# Side-chain substitutions in a minibinder for a CwlO-like protein

The target is a peptidoglycan hydrolase CwlO-like protein from Streptomyces, or possibly one domain of it. Its site runs along a helical surface, with two largely hydrophobic stretches flanking a more polar middle.

Target sequence: MPDEPAQSEIRTLTRRFKQAQERTDREFGIVKSDLTALRLQVDNLDQKVSNLGSKVDELADEMRGLSEKVDRNQAQIVQLLSALVGKSPDAS

Starting 64-residue minibinder: MSKKEIKKKILKLIEEQKANVKAARKAFKKFFKETGLNSEKPEKFFDSLEEFFDDQEKEVRAIL

Backbone model:
């Protein structure tokens, strides 16, 4: 006996629904894979930012060291200038 | 210590200041090369420091 038209239509709709579900599952899989890749990129960026932070800290220490050296040397120069001005004039 | 010896000590300290500026500038240049960040403002700061010490040297040489 041939299939009833309603049964053939139901099988067709069932196949289309299953195919749409399979496409949706693949799309979710792709999105999940992309989110995983993005997380790895964010983790890599976080490491780069941390490394940059360490380099900035080193540079700040270098600047602090320069400031201290400048201050000490300037203080010595001022003391020597004071000694120079405070010495007795030459007899001539 | 004589005035001449005091002057020589002052000029040596100023030369050390210039060397200190050069060392710090080198560390900054390395940082900006590695990061690709703009170094115009730090370079102008170091230029101003070197100019200050150059002027200080001129003034000390003119004292005597």
């Amino acid at each position: 006996m041939p299939d009833e038209p309603a049964q053939s239509e139901i099988r067709t709709l069932t196949r289309r629904f299953k195919q749409a579900q399979e496409r949706t599952d693949r799309e979710f899989g792709i999105v999940k894979s992309d989110l995983t890749a993005l997380r790895l990129q964010v983790d890599n960026l976080d490491q780069k930012v941390s490394n940059l932070g360490s380099k900035v800290d080193e540079l700040a220490d270098e600047m602090r060291g320069l400031s201290e050296k400048v201050d000490r040397n300037q203080a010595q120069i001022v003391q020597l200038l004071s000694a120079l001005v405070g010495k007795s004039p030459d007899a001539s | 210590m004589s005035k001449k010896e005091i002057k020589k000590k002052i000029l040596k300290l100023i030369e050390e200041q210039k060397a200190n500026v050069k060392a710090a500038r080198k560390a900054f240049k390395k940082f900006f090369k590695e990061t690709g960040l703009n170094s115009e403002k730090p370079e102008k700061f170091f230029d101003s420091l070197e100019e200050f010490f150059d002027d200080q040297e001129k003034e000390v040489r003119a004292i005597l």

Every structure and binding outcome here is computed, with none measured experimentally.

The binder's first helix follows the target from Leu52 to Leu84, passing target Asn73 and Gln74, while its second helix adds a few contacts. Each trial makes substitutions in the baseline, the best binder so far.

## Trial 1: p.Glu16Gln and p.Gln17Lys

Q: What happens when the middle of the first helix becomes more positive?

A: The variant ranks far worse, with no reliable pose. In the baseline, binder Glu16 only grazes the target, while Gln17 hydrogen-bonds to target Gln74 and the Val70 backbone. Lysine may be a poor replacement for that amide.

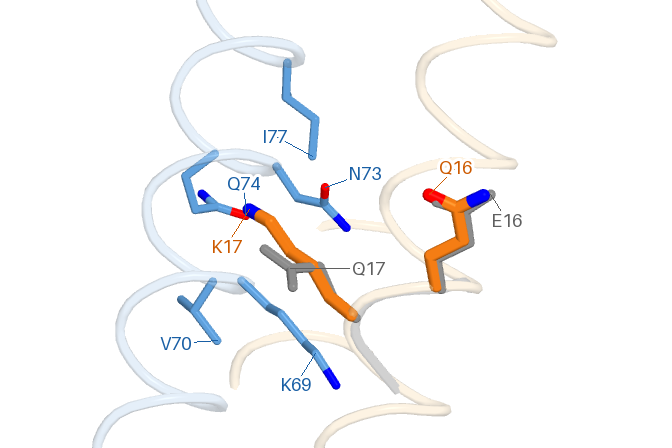
p.Gln17Lys and p.Glu16Gln overlaid on the earlier pose near target Asn73 and Gln74, with old side chains gray, new ones orange and target residues blue. Each close-up shows one of several predicted models, with close polar atoms joined by dashes; the discussion ignores those that don't recur across predictions.

## Trial 2: p.Asn20Leu and p.Phe46Asn

Q: What if the first helix gains a hydrophobic residue and the second loses one?

A: Predicted binding is about unchanged. Binder Leu20 keeps asparagine's contact with target Lys69 and adds Val70, while position 46 loses a faint touch on target Leu66. The effects could be small or could cancel.

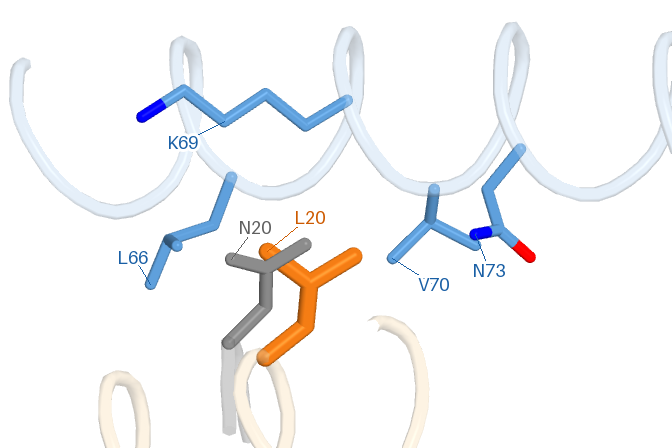
p.Asn20Leu beside target Lys69 and Val70.

## Trial 3: p.Ile10Val and p.Phe31Leu

Q: How do smaller hydrophobic side chains fare toward both ends of the first helix?

A: They underperform in silico, leaving the pose uncertain. In the baseline, binder Ile10 meets target Ile77, Leu80 and Leu81, and binder Phe31 covers target Leu52, Lys55, Val56 and Leu59. Smaller replacements may underfill these patches.

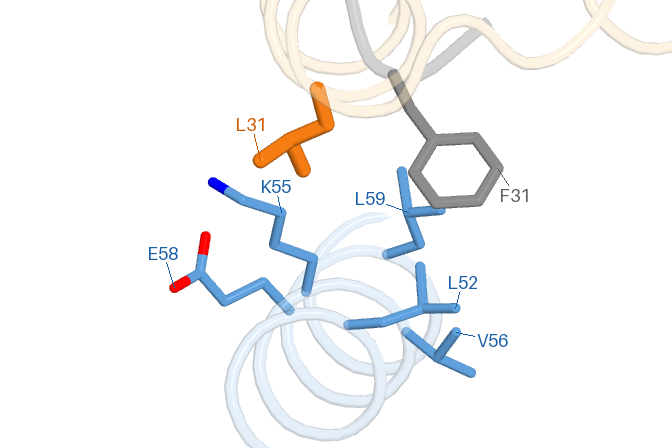
p.Phe31Leu near target Leu52, Lys55, Val56 and Leu59.

## Trial 4: p.Leu13Ile and p.Phe28Ile

Q: Does isoleucine suit these two first-helix positions?

A: The pair scores below the baseline. Binder residue 13 retains target Gln76 and Ile77 and adds Asn73, while residue 28 still meets target Leu59 and Met63. These contacts do not explain the decline, though isoleucine's branching near the backbone may fit less well.

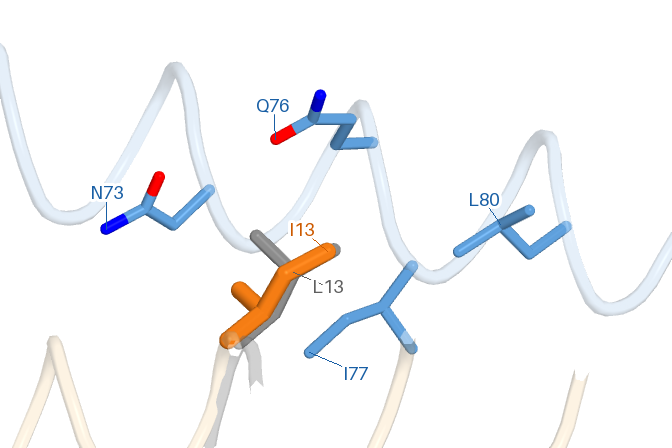
p.Leu13Ile beside target Asn73, Gln76 and Ile77.

## Trial 5: p.Gln17Asp and p.Glu34Arg

Q: What follows from adding one charge to the first helix and reversing another?

A: The design ranks about level with the baseline. Binder Asp17 keeps the hydrogen bond to target Gln74 and trades the Val70 backbone bond for one to Asn73. Binder Arg34 replaces a salt bridge to target Lys55 with neighboring positive charges, possibly offsetting a gain.

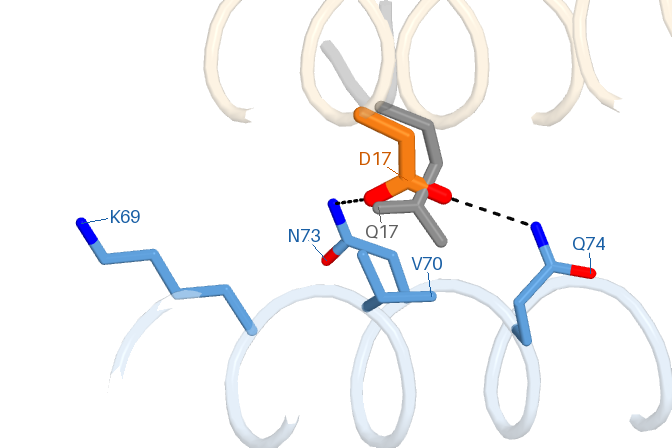
p.Gln17Asp facing target Val70, Asn73 and Gln74.

## Trial 6: p.Gln17Leu and p.Asn20Gln

Q: What if one central amide becomes hydrophobic and another grows longer?

A: Predicted binding is far weaker, and no dependable pose emerges. Leucine's side chain cannot make the hydrogen bonds of binder Gln17, a plausible cause. Changing binder Asn20, which lies against target Lys69, may also contribute.

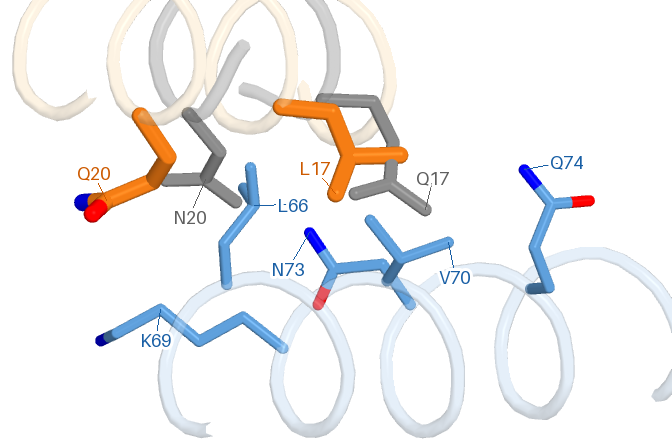
p.Gln17Leu and p.Asn20Gln near target Lys69, Val70 and Gln74.

## Trial 7: p.Gln17Asn and p.Gln56Glu

Q: How does a shorter amide on the first helix combine with an acid on the second?

A: The combination outperforms the start in silico and becomes the baseline. Binder Asn17 gives up the backbone bond to target Val70 but hydrogen-bonds to both Asn73 and Gln74. Binder residue 56, previously marginal, now bonds to target Gln74 and rests against Ile77, and binder Glu16 bonds to target Asn73. This richer network probably explains the gain, though neither substitution is isolated.

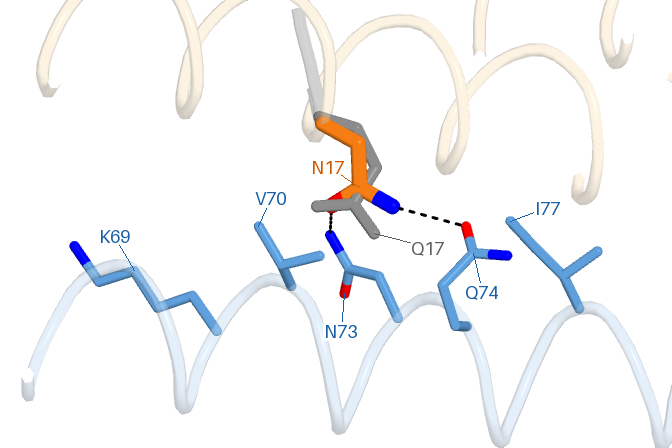
p.Gln17Asn beside target Val70, Asn73 and Gln74.

## Trial 8: p.Lys7Trp and p.Glu16Gln

Q: What comes of replacing two first-helix charges with a large ring and an amide?

A: The variant scores about the same. Binder Trp7 reaches target Leu81 and Leu84, where lysine makes no lasting contact, but binder residue 16 loses its hydrogen bond to target Asn73. The two may balance out.

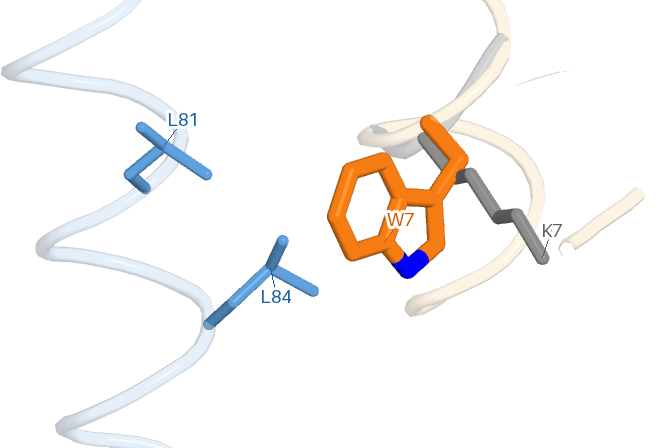
p.Lys7Trp next to target Leu81 and Leu84.

## Trial 9: p.Ile6Lys and p.Thr35Val

Q: Do a new charge and a lost hydroxyl at opposite ends of the first helix matter?

A: Together they are expected to make little difference. Binder Lys6 meets target Leu80, Ala83 and Leu84 as isoleucine does, presumably through its hydrocarbon stem. Binder Val35 preserves threonine's contact with target Leu52.

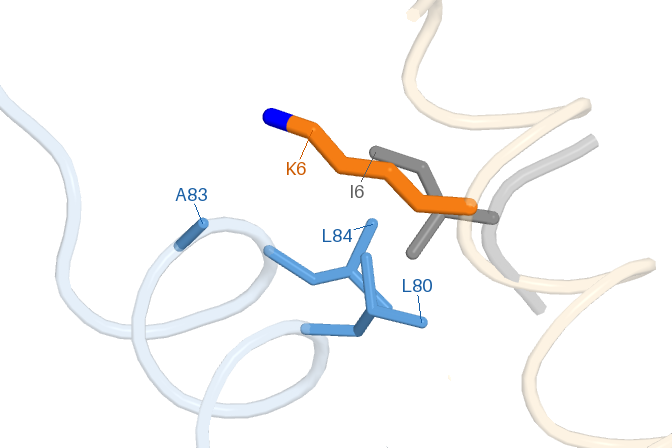
p.Ile6Lys against target Leu80, Ala83 and Leu84.

## Trial 10: p.Phe28Ile and p.Lys30Leu

Q: How do two aliphatic replacements fare late in the first helix?

A: They rank worse. Binder Ile28 still touches target Leu59 and Met63, and position 30 stays off the interface. Both variants carrying Ile28 decline, suggesting that phenylalanine fills this spot better, although each includes another substitution.

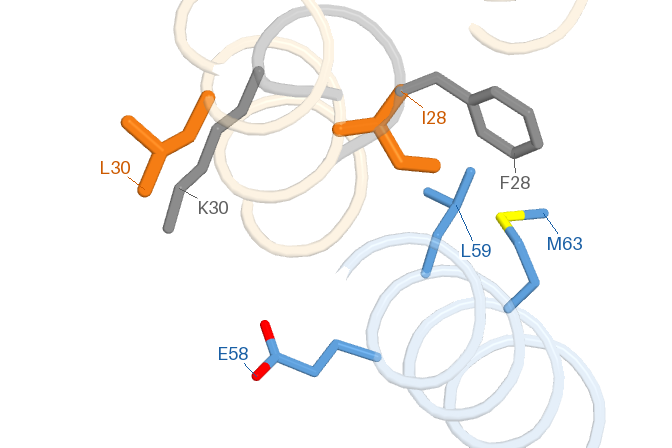
p.Phe28Ile and p.Lys30Leu with target Glu58, Leu59 and Met63.

## Trial 11: p.Ile14Leu and p.Thr35Val

Q: What do two size-preserving substitutions in the first helix do?

A: The variant scores far below the baseline. Binder Leu14 engages target Ile77 more fully, binder Val35 loosens from target Leu52, and binder Glu16 loses its bond to target Asn73. Since Val35 is tolerated in trial 9, Leu14 is the likelier cause, perhaps by disturbing nearby packing.

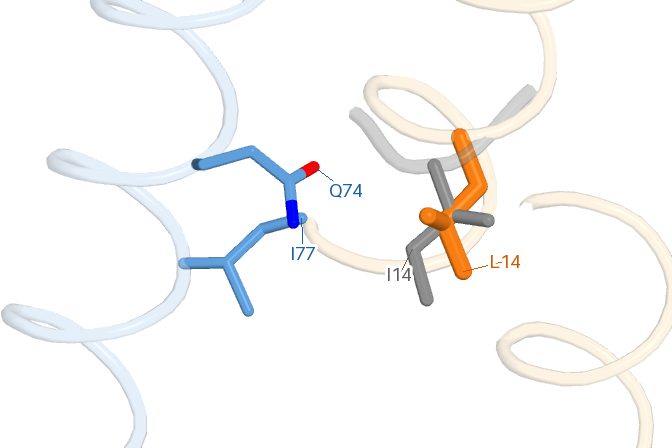
p.Ile14Leu near target Gln74 and Ile77.

## Trial 12: p.Ala24Phe and p.Phe53Ser

Q: What if the first helix gains a ring while the second loses one?

A: This exchange is expected to hurt. Binder Phe24 adds target Leu66 to alanine's contact with Met63, while binder Ser53 loses light contacts with target Val70 and Gln74. The removed ring may support the binder's fold, or the added one may crowd the interface.

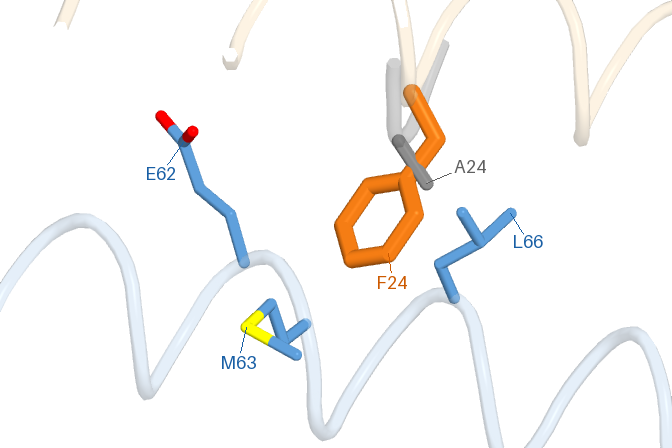
p.Ala24Phe beside target Met63 and Leu66.

## Trial 13: p.Phe31Tyr and p.Phe53Asp

Q: How does the binder respond to more polar replacements for a phenylalanine on each helix?

A: It underperforms by a wide margin in silico and cannot be placed reliably. Binder Tyr31 could push a hydroxyl into the patch around target Val56 and Leu59. Binder Asp53 puts charge where a ring skims target Val70. Either might be costly.

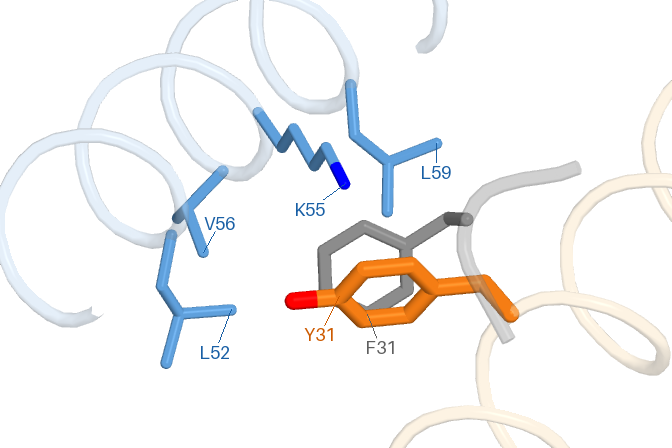
p.Phe31Tyr near target Leu52, Val56 and Leu59.

## Trial 14: p.Lys30Asn and p.Glu56Ser

Q: What happens when a charged residue on each helix becomes small and neutral?

A: Predicted binding is much weaker, and the pose shifts. Binder position 30 has no stable contact either way, but Ser56 loses glutamate's bond to target Gln74 and its packing against Ile77. Serine is probably too short to reach them.

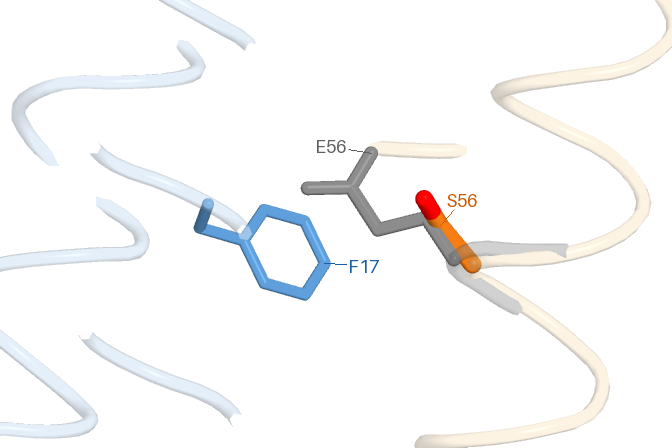
p.Glu56Ser with target Phe17, the old binder overlaid on the new pose.

## Trial 15: p.Asn17Asp and p.Thr35Tyr

Q: Does the first helix suit a central acid and a ring near its end?

A: The pair ranks worse. Binder Asp17 keeps the hydrogen bond to target Asn73 but loses the one to Gln74, and binder Glu16 also loses its bond. Binder Tyr35 touches target Lys55 as well as Leu52, apparently without making up for the thinner network.

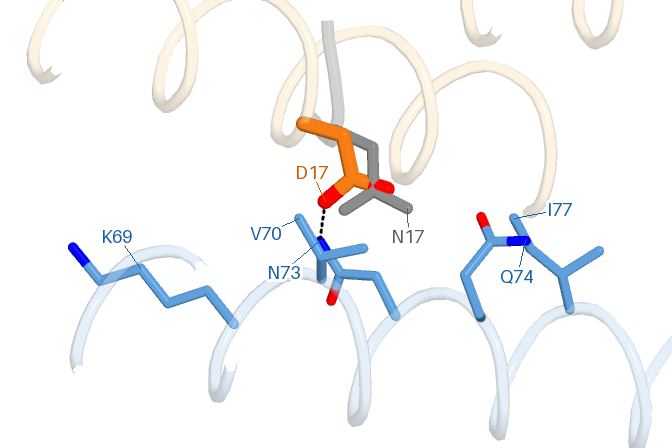
p.Asn17Asp facing target Asn73 and Gln74.

## Trial 16: p.Ile6Lys and p.Asn20Ile

Q: What if the first helix gains a charge near its start and a hydrophobic residue midway?

A: The design scores above the baseline and replaces it. Binder Ile20 keeps target Leu66 and Val70 and adds Lys69. Binder Lys6 preserves the earlier packing, though close to the like charge of target Lys87. Given the level result with Lys6 in trial 9, hydrophobic packing by Ile20 is the likelier benefit.

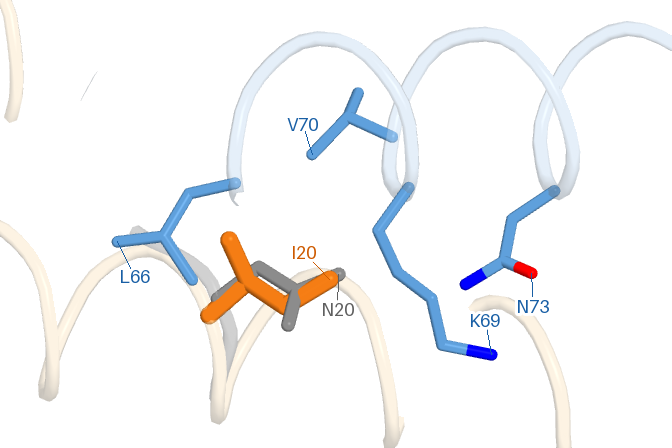
p.Asn20Ile among target Leu66, Lys69 and Val70.

## Trial 17: p.Ala27Glu and p.Ile63Gly

Q: How do an acid in the first helix and a glycine in the tail fare?

A: Predicted binding is weaker. Where alanine only brushes the surface, binder Glu27 presses against target Glu62, probably causing repulsion. Binder Gly63 also gives up isoleucine's contact with target Leu84.

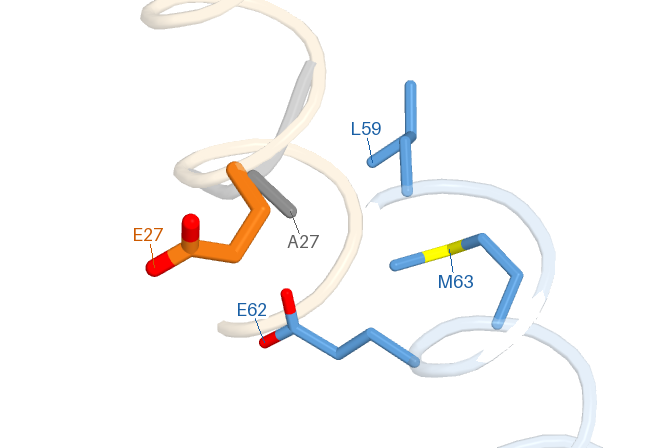
p.Ala27Glu beside target Leu59, Glu62 and Met63.

## Trial 18: p.Lys6Ile and p.Leu64Val

Q: What comes of restoring isoleucine in the first helix and shortening the terminal side chain?

A: The ranking hardly moves. Binder Ile6 keeps target Leu80, Ala83 and Leu84 and replaces the like-charge encounter with target Lys87 by packing. Binder position 64 remains uninvolved, so position 6 appears to accept either residue.

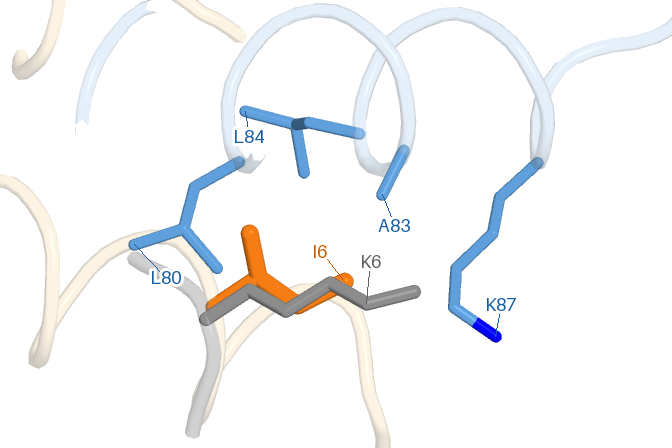
p.Lys6Ile near target Leu80, Leu84 and Lys87.

## Trial 19: p.Asn17Tyr and p.Phe53Tyr

Q: What does a new tyrosine on each helix do?

A: The pair is expected to hurt greatly, and no trustworthy pose results. Binder Tyr17 is probably too bulky to reproduce asparagine's bonds to target Asn73 and Gln74. The extra hydroxyl at binder position 53, previously at the interface's edge, may also matter.

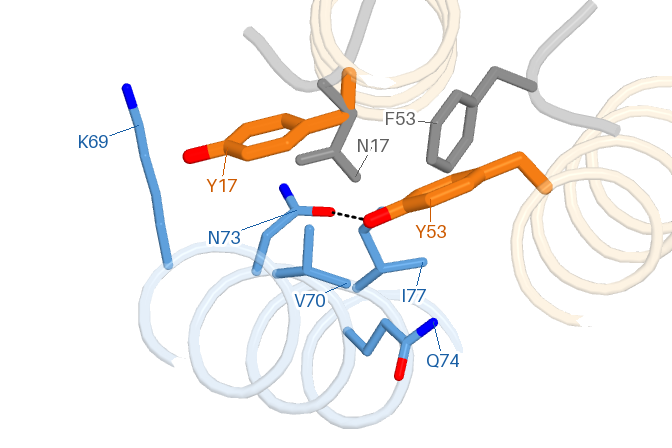
p.Asn17Tyr and p.Phe53Tyr with target Val70, Asn73 and Gln74.

## The resulting design

The best design comes from trial 16 and carries p.Ile6Lys, p.Gln17Asn, p.Asn20Ile and p.Gln56Glu. It ranks far better than the start, with moderate confidence in its predicted interface.

Final sequence: MSKKEKKKKILKLIEENKAIVKAARKAFKKFFKETGLNSEKPEKFFDSLEEFFDDEEKEVRAIL

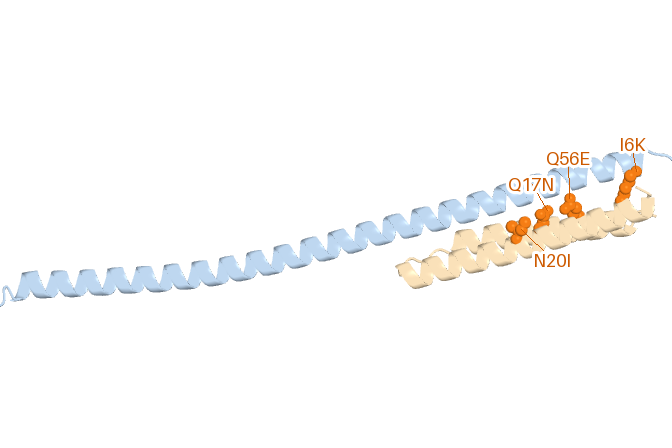
The final complex, with the target pale blue, the binder pale orange and side chains that differ from the start as orange spheres.

## What this target wants

Because the substitutions come in pairs, individual preferences are inferred. At the center, the predictions favor hydrogen bonds to target Asn73 and Gln74, supplied by a compact amide at binder position 17 and glutamates at 16 and 56. Beside these, binder Ile20 covers target Leu66, Lys69 and Val70.

On the flanks, they favor keeping substantial hydrophobic side chains: binder Ile10 and Leu13 around target Ile77, and binder Phe28 and Phe31 around target Leu59. Binder position 6 takes isoleucine or lysine.

The predictions argue against lysine, leucine or tyrosine at binder position 17, serine at 56, leucine at 14, replacing binder Phe53, and placing an acid opposite target Glu62.